# Designing a minibinder against an Altarchaeota JAB domain protein

A phenylalanine on a helix offers its aromatic ring to the binder at this site on a JAB domain-containing protein from Candidatus Altarchaeota. The site continues across strands and loops that mix hydrophobic and charged side chains.

Target sequence: MRIKRNVLEFILGVSRKTYPKEFIGLLRGGPEIIEEVLLIPGSLFGENFATIRLDTKPIDPSIIGSVHSHPGNSLTPSKADLRFFNKTGFIHLILKYPYKDIKDVAAYDNMGNRLELIVEE

Starting 90-residue binder: SYEELIKKYIEEIAEEGAKFIGDMKLKGEIKREFEEASEKFIKKTGNKEFLVESLKRLANSIKYYHKNEYPKEVAEEFIKIMLVFLKKDN

Predicted structure:
């Protein structure tokens, strides 16, 4: 899976700014590339008060997956993360503190299998 | 330049936000609020690139939810939350 540099830098930066709360967003792009992040209202404060319900959204093939940050030093998806993955697409990113560079990012499929993540310059 | 991109995306946020809310009288106020928050963010952090990316993502997200006929409260919430996000001390 590929990710555009400006998308990578944005998810790192927004995760640092929302810390210690979790950032959550949706990924847009194609089958092999993450091109954009769609913001979710409320996700910037780590609150579950978003007016947008993920399970009732229109089907949109440009939404390919999800991204969220962990406040700790773990890239491992929880059971709750895996349930969330199955609702949002086929590619999922987890970020960990301190959100410095790509070493703090992991990509997963819906089953929690680690995928290679390559930055597109 | 970053200054040109900041101006561009603030204009897009204000225009699309006012359209989505259904009250074009709000455009001037939204624009002014984002100009002020952006100036404060730059003075605090110096990070013009992250500001441009944040404003771009907000503009694109508002357009997405408007096009997909979400309730106007989505735009109101996004504008409020992003202004707070830009002004906070992180």
């Amino acid at each position: 899976m590929r990710i555009k540099r400006n998308v990578l830098e944005f998810i790192l930066g927004v995760s640092r700014k929302t810390y210690p709360k979790e950032f959550i967003g949706l990924l847009r792009g194609g089958p092999e590339i993450i091109e954009e992040v769609l913001l979710i209202p409320g996700s910037l404060f780590g609150e579950n008060f978003a007016t947008i319900r993920l399970d009732t959204k229109p089907i949109d093939p440009s939404i390919i997956g999800s991204v969220h940050s962990h406040p700790g030093n773990s890239l491992t998806p929880s059971k709750a993360d895996l349930r969330f993955f199955n609702k949002t697409g086929f590619i999922h990113l987890i970020l960990k503190y301190p959100y410095k560079d790509i070493k703090d990012v992991a990509a997963y499929d819906n089953m929690g299998n680690r995928l290679e993540l390559i930055v597109e310059e | 330049s970053y200054e040109e991109l900041i101006k561009k995306y603030i204009e897009e946020i204000a225009e699309e936000g006012a359209k989505f809310i259904g009250d074009m009288k709000l455009k001037g106020e939204i624009k002014r609020e984002f100009e002020e928050a952006s100036e404060k963010f730059i003075k605090k952090t110096g990070n013009k690139e992250f500001l441009v990316e944040s404003l771009k993502r907000l503009a694109n997200s508002i357009k997405y939810y408007h096009k997909n006929e979400y309730p106007k409260e989505v735009a109101e919430e996004f504008i409020k939350i992003m202004l707070v996000f830009l002004k906070k001390d992180n």

That phenylalanine is the target's Phe10. The binder's third helix runs from it past target Glu36, Leu38 and Leu39. The fourth covers the target loop from Leu39 to Phe45, and the tail reaches target Lys17.

All structures and binding effects here are a prediction model's estimates, not measurements. Each round mutates the best design so far, called the reference, and is compared with it.

## Round 1: L86Q

What does L86Q do in the binder's fourth helix?

Computed binding drops sharply. Leu86 only grazes target Lys17, and the mutant cannot be placed confidently on the target, so contacts do not explain the loss. The leucine may support the binder's own fold in a way polar glutamine cannot.

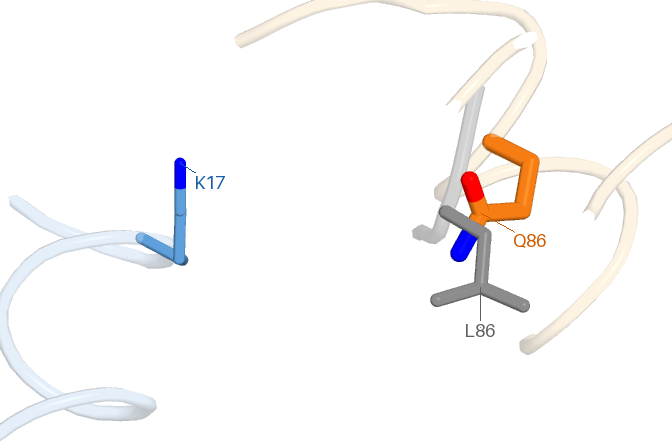
L86Q beside target Lys17, with the old side chain gray, the new one orange and the target blue. Only one of the repeated predictions is pictured each time, with dashes for its possible hydrogen bonds; some don't hold up in repeat predictions, and the text doesn't count them.

## Round 2: E53N

How does the third helix respond to E53N?

The design ranks about the same, and the start remains the reference. Asn53 lies against target Phe10 as Glu53 did, suggesting that this contact does not depend on a negative charge.

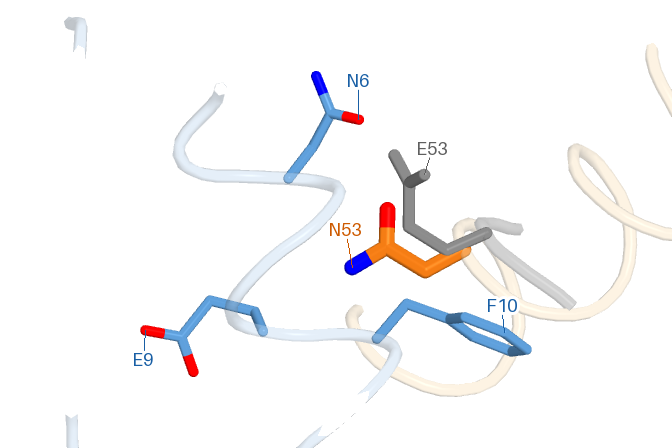
E53N with target Asn6, Glu9 and Phe10.

## Round 3: Y65F/E77I

What follows from Y65F/E77I, in the third and fourth helices?

The result is a far poorer predicted binder. Without its hydroxyl, binder residue 65 loses the hydrogen bond to the backbone of target Leu39, along with packing against target Leu38 and Ile52. It still meets target Pro41, which Ile77 hardly reaches. Binder Tyr64 also loses its bond to target Asp60. The missing hydroxyl is a plausible cause, but neither mutation is tested alone.

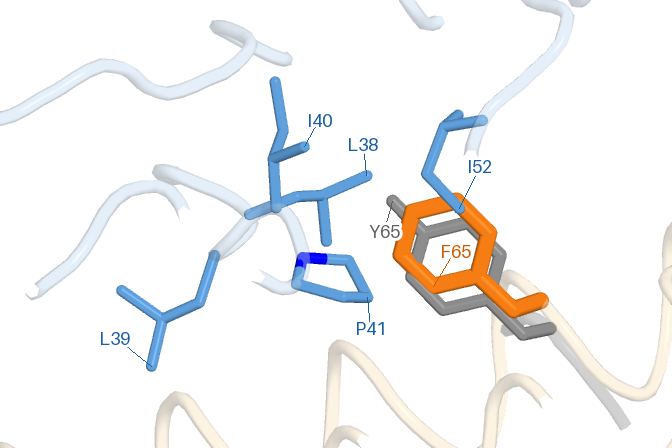
Y65F with target Leu38, Leu39, Pro41 and Ile52.

## Round 4: R57P

What happens when R57P puts proline in the third helix?

Computed binding holds roughly steady, and the mutation is not kept. Pro57 still touches target Phe10 and Leu39, but the arginine's salt bridge to target Glu36 disappears, as does binder Asn60's hydrogen bond to that glutamate. These polar links appear dispensable.

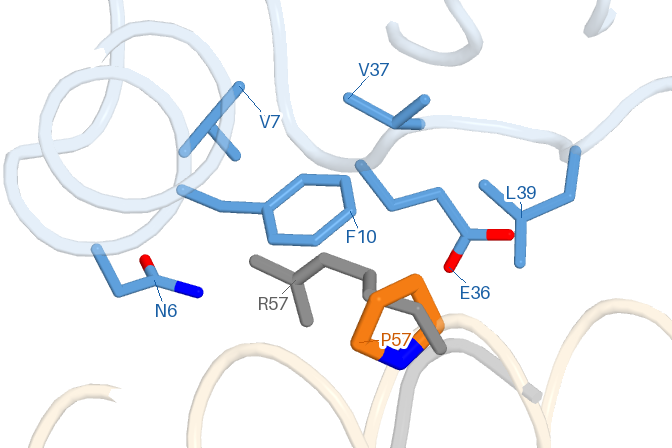
R57P with target Phe10, Glu36 and Leu39.

## Round 5: K56M/E77K

How does K56M/E77K, which alters charges on the third and fourth helices, fare?

It ranks about level with the reference, which stays. Lys56 only brushed target Asn6, and Met56 finds no lasting partner. Lys77 remains against target Pro41 and adds a salt bridge to target Glu47, while binder Asn60 loses its bond to target Glu36. The effects may be small or may cancel.

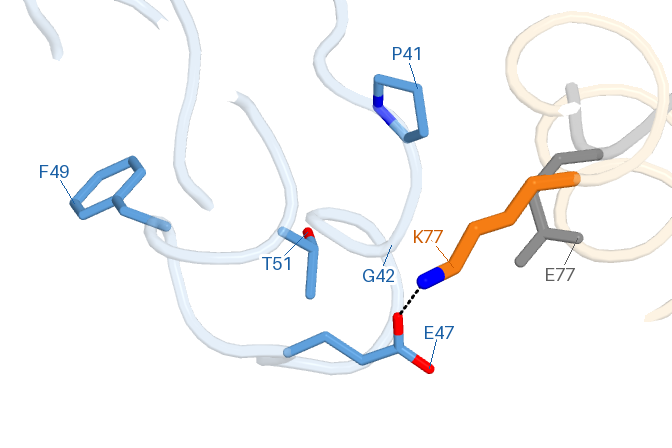
E77K with target Pro41 and Glu47.

## Round 6: E53L

What does E53L bring to the third helix?

Computed binding goes up, and this design becomes the reference. Where Glu53 met only target Phe10, Leu53 also rests against target Asn6 and Glu9. Binder Arg57 gains a hydrogen bond to that Asn6. Since uncharged asparagine made little difference, the benefit probably comes from leucine's nonpolar surface fitting the target helix more than from removing the charge.

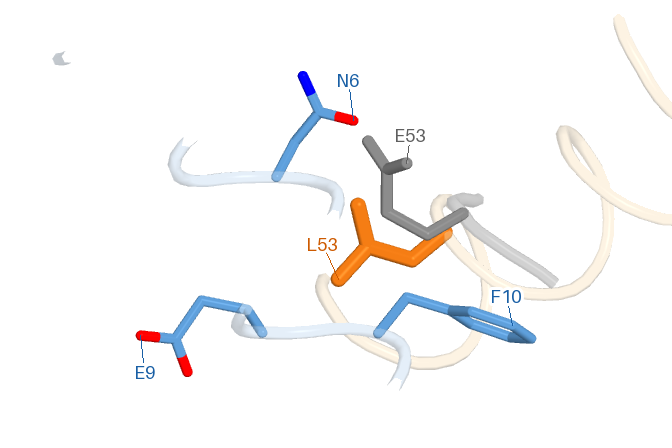
E53L with target Asn6, Glu9 and Phe10.

## Round 7: F78L/K88S

Where does F78L/K88S, in the fourth helix and tail, rank?

It ranks better, and both mutations join E53L in the reference. Leu78 covers target Leu39, Ile40 and Pro41 as phenylalanine did. Ser88 keeps the backbone hydrogen bond to target Lys17 and trades packing for a side-chain bond to it, while binder Phe85 gains contact with target Thr18. Removing a positive charge near that lysine could help, but the credit cannot be assigned to either mutation.

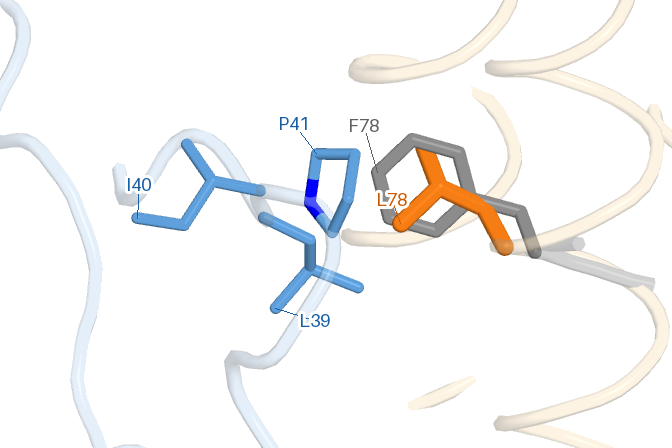
F78L with target Leu39, Ile40 and Pro41.

## Round 8: S54L/I81L

What comes of S54L/I81L, which places leucines in the third and fourth helices?

Predicted binding is little changed, so the reference stands. Leu54 settles against target Phe10, which serine hardly reached, but binder Phe50 loses contact with that ring. Leu81 keeps target Phe45 and exchanges target Leu44 for Pro41. Packing seems to be redistributed without net gain.

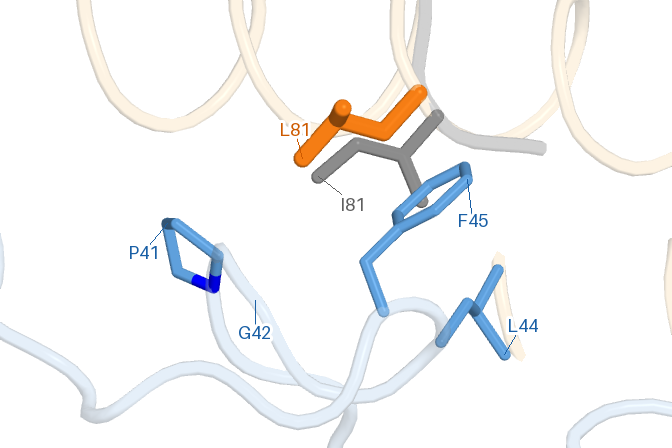
I81L with target Pro41, Leu44 and Phe45.

## Round 9: R57V

How does R57V, a short branched side chain in the third helix, compare?

It makes a better predicted binder and is carried forward. Val57 keeps target Phe10 and Leu39 and adds target Val37, giving up the salt bridge to target Glu36 and the hydrogen bond to target Asn6. A compact nonpolar group seems to suit this hydrophobic patch. Proline may have fallen short because it misses Val37 and tends to strain helices.

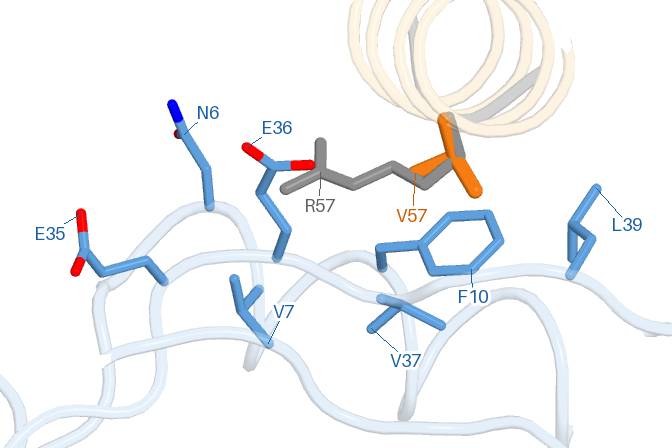
R57V with target Asn6, Phe10, Glu36, Val37 and Leu39.

## Round 10: F50Y

What is the effect of F50Y, which adds a hydroxyl early in the third helix?

The mutation is predicted to diminish binding and is dropped. Tyr50 hydrogen-bonds to the backbone of target Phe10 and Val14, but loses the phenylalanine's packing against Val14. Binder Leu53 also comes away from target Glu9 and Phe10, and binder Phe41 from target Lys17. The new bonds apparently cannot repay the disturbed packing.

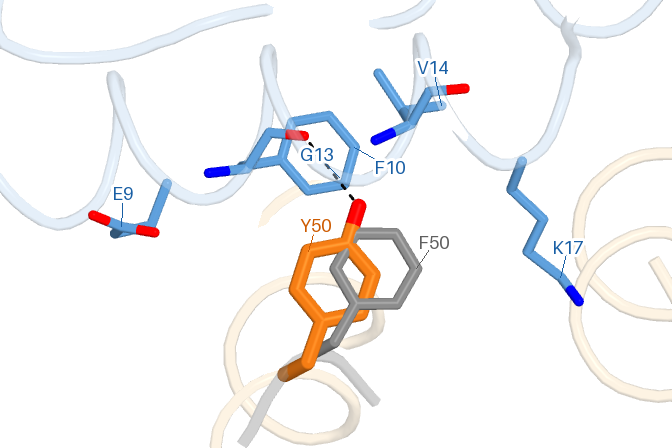
F50Y with target Phe10, Gly13 and Val14.

## Round 11: N68S

Does N68S, at the end of the third helix, change anything?

The ranking hardly moves, and the reference is retained. Asn68 only skims target Asp60, and Ser68 has no consistent target contact, as suits a position at the rim of the interface.

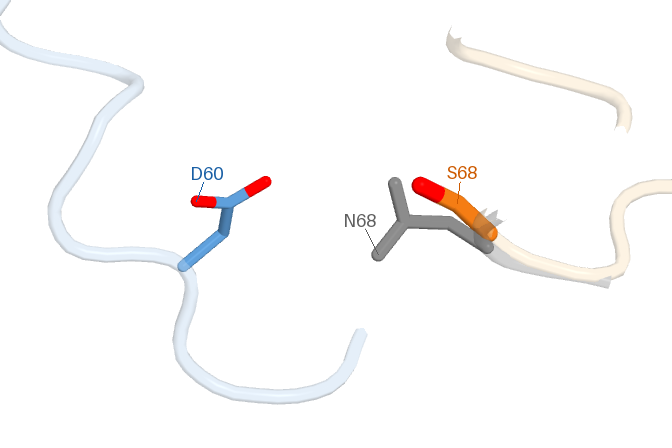
N68S with target Asp60.

## Round 12: V57I/Y65L

How does the third helix take V57I/Y65L?

By the model, this design is far less likely to bind. Ile57 touches the same target residues as valine, but Leu65 loses the tyrosine's packing against target Leu38 and its bond to the backbone of target Leu39. The binder shifts, and its Phe50 leaves target Gly13 and Val14. Together with round 3, this points to Tyr65, although the extra bulk of Ile57 could contribute.

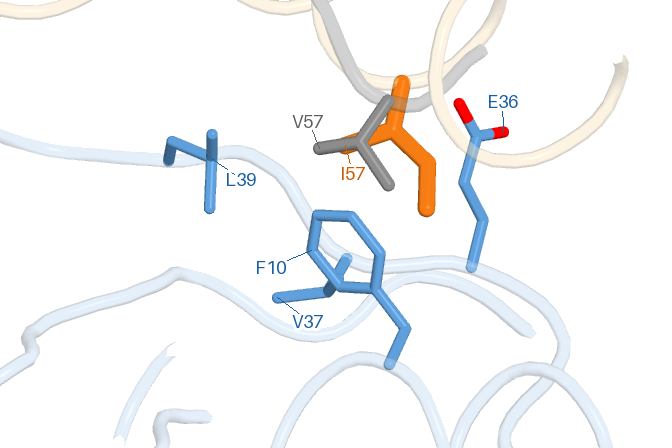
V57I with target Phe10, Glu36, Val37 and Leu39.

## Round 13: L53F

What if L53F puts an aromatic ring opposite the target helix?

Computed binding falls steeply, so Leu53 stays. Phe53 touches target Asn6 and Phe10 but loses Glu9. Farther away, binder Tyr64 loses its bond to target Asp60, and binder Tyr65 and Leu78 part from target Leu38 and Ile40, respectively. The ring may be too bulky to let the helix seat properly.

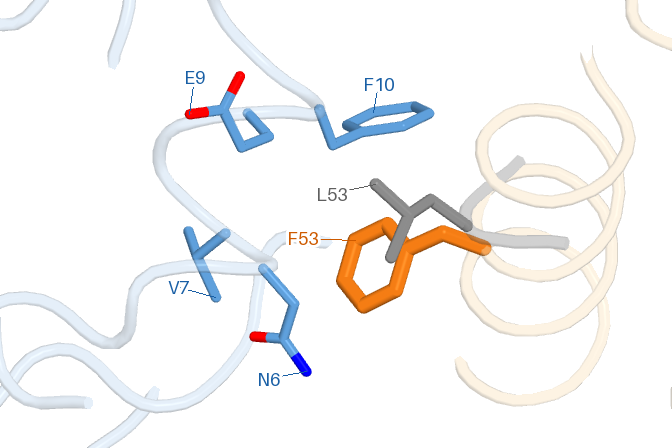
L53F with target Asn6, Glu9 and Phe10.

## Round 14: V84I

What difference does V84I make in the fourth helix?

The mutant is about as likely to bind, by the model, and is not adopted. Both side chains lean on target Phe45, and the added carbon finds no new partner.

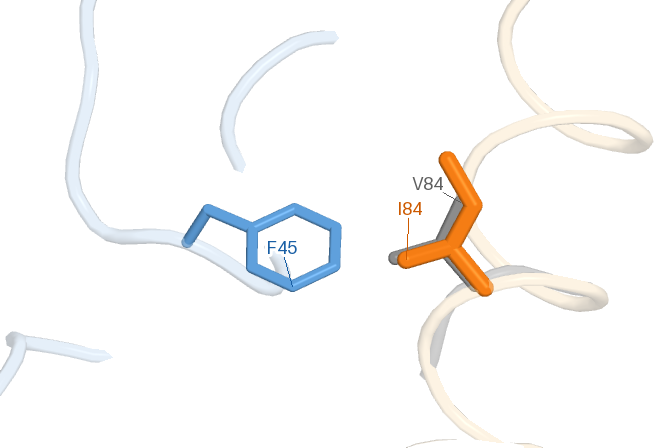
V84I with target Phe45.

## Round 15: N60R

How does N60R, a new positive charge on the third helix, rank?

It comes out about even with the reference, which stays. Arg60 forms a salt bridge with target Glu36, which Asn60 scarcely contacts, while binder Glu69 loses its backbone bond to target Lys57. Pairing with Glu36 again seems to be worth little, perhaps because water competes for the charges.

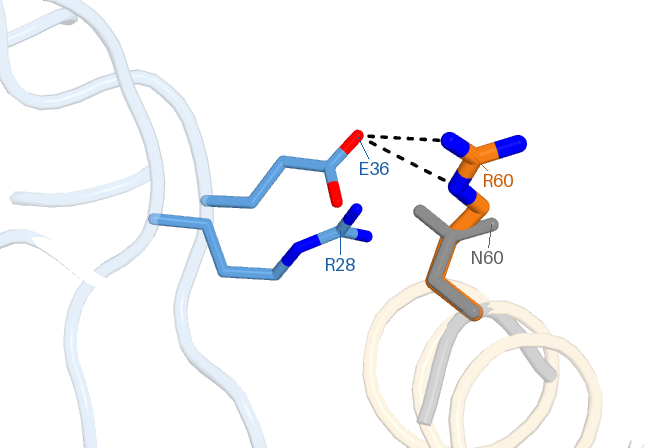
N60R with target Arg28 and Glu36.

## Round 16: E69P

What does E69P do in the loop after the third helix?

Computed binding stays much the same, and the reference keeps Glu69. Proline, which has no backbone amide hydrogen, loses the backbone bond to target Lys57 and makes no stable contact in its place. That bond appears to contribute little.

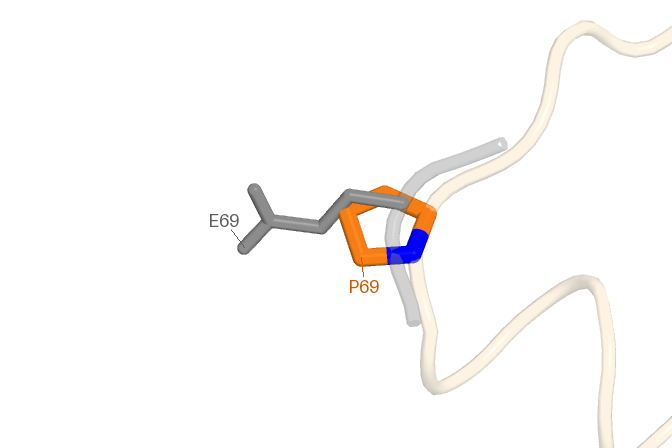
E69P, with no target residue near enough to draw.

## Round 17: I81V/M82I

What results from I81V/M82I, at adjacent positions in the fourth helix?

The pair is a comparable predicted binder and is not carried forward. Val81 retains target Leu44 and Phe45, and Ile82 meets target Leu39 and Leu44, which methionine only brushed. Losses elsewhere, including binder Leu78's contact with target Ile40, may offset this.

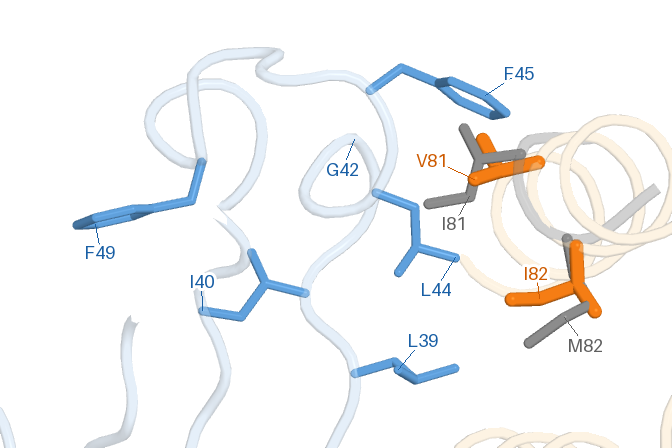
I81V/M82I with target Leu39, Ile40, Leu44 and Phe45.

## The best design

The reference from round 9, carrying E53L/R57V/F78L/K88S, is the best overall. It ranks far better than the start, and its interface is predicted with confidence.

Final sequence: SYEELIKKYIEEIAEEGAKFIGDMKLKGEIKREFEEASEKFIKKTGNKEFLVLSLKVLANSIKYYHKNEYPKEVAEELIKIMLVFLKSDN

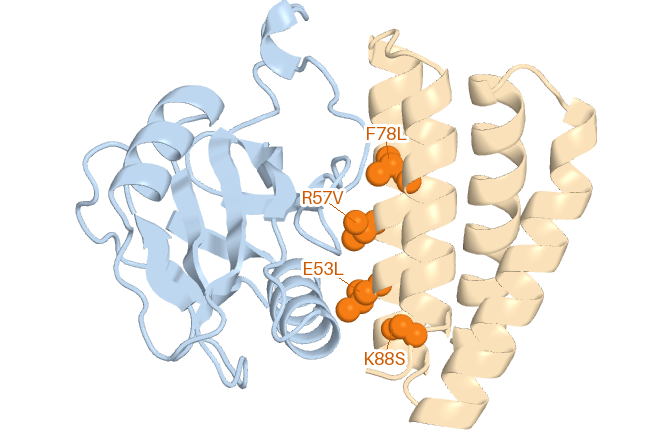
The final complex, with the target pale blue, the binder pale orange and side chains that differ from the start as orange spheres.

## What this target wants from a binder

Around target Phe10, the predictions favor nonpolar side chains of well-matched size: binder Phe50 over target Gly13 and Val14, Leu53 beside target Asn6 and Glu9, and Val57 reaching target Val37 and Leu39. They disfavor tyrosine at binder position 50 and, more strongly, phenylalanine at 53.

Farther along, they favor keeping the hydrogen bonds from binder Ser61 and Tyr65 to the backbone of target Leu39, and from binder Tyr64 to target Asp60. Both designs lacking Tyr65 rank far worse, though each carries a second mutation. The case for Ser61 and Tyr64 rests on contacts alone.

The target loop from Leu39 to Phe45 takes hydrophobic side chains at binder positions 78, 81, 84 and 85, with some latitude in shape at 81 and 84. Target Lys17 takes hydrogen bonds from the binder's tail, where Ser88 is favored in combination with Leu78. Binder Leu86 is best kept despite its slight contact, since glutamine there is predicted to be very costly. Designs that add salt bridges to target Glu36 or Glu47 show no computed gain, so the predictions favor close nonpolar packing over extra charge pairs.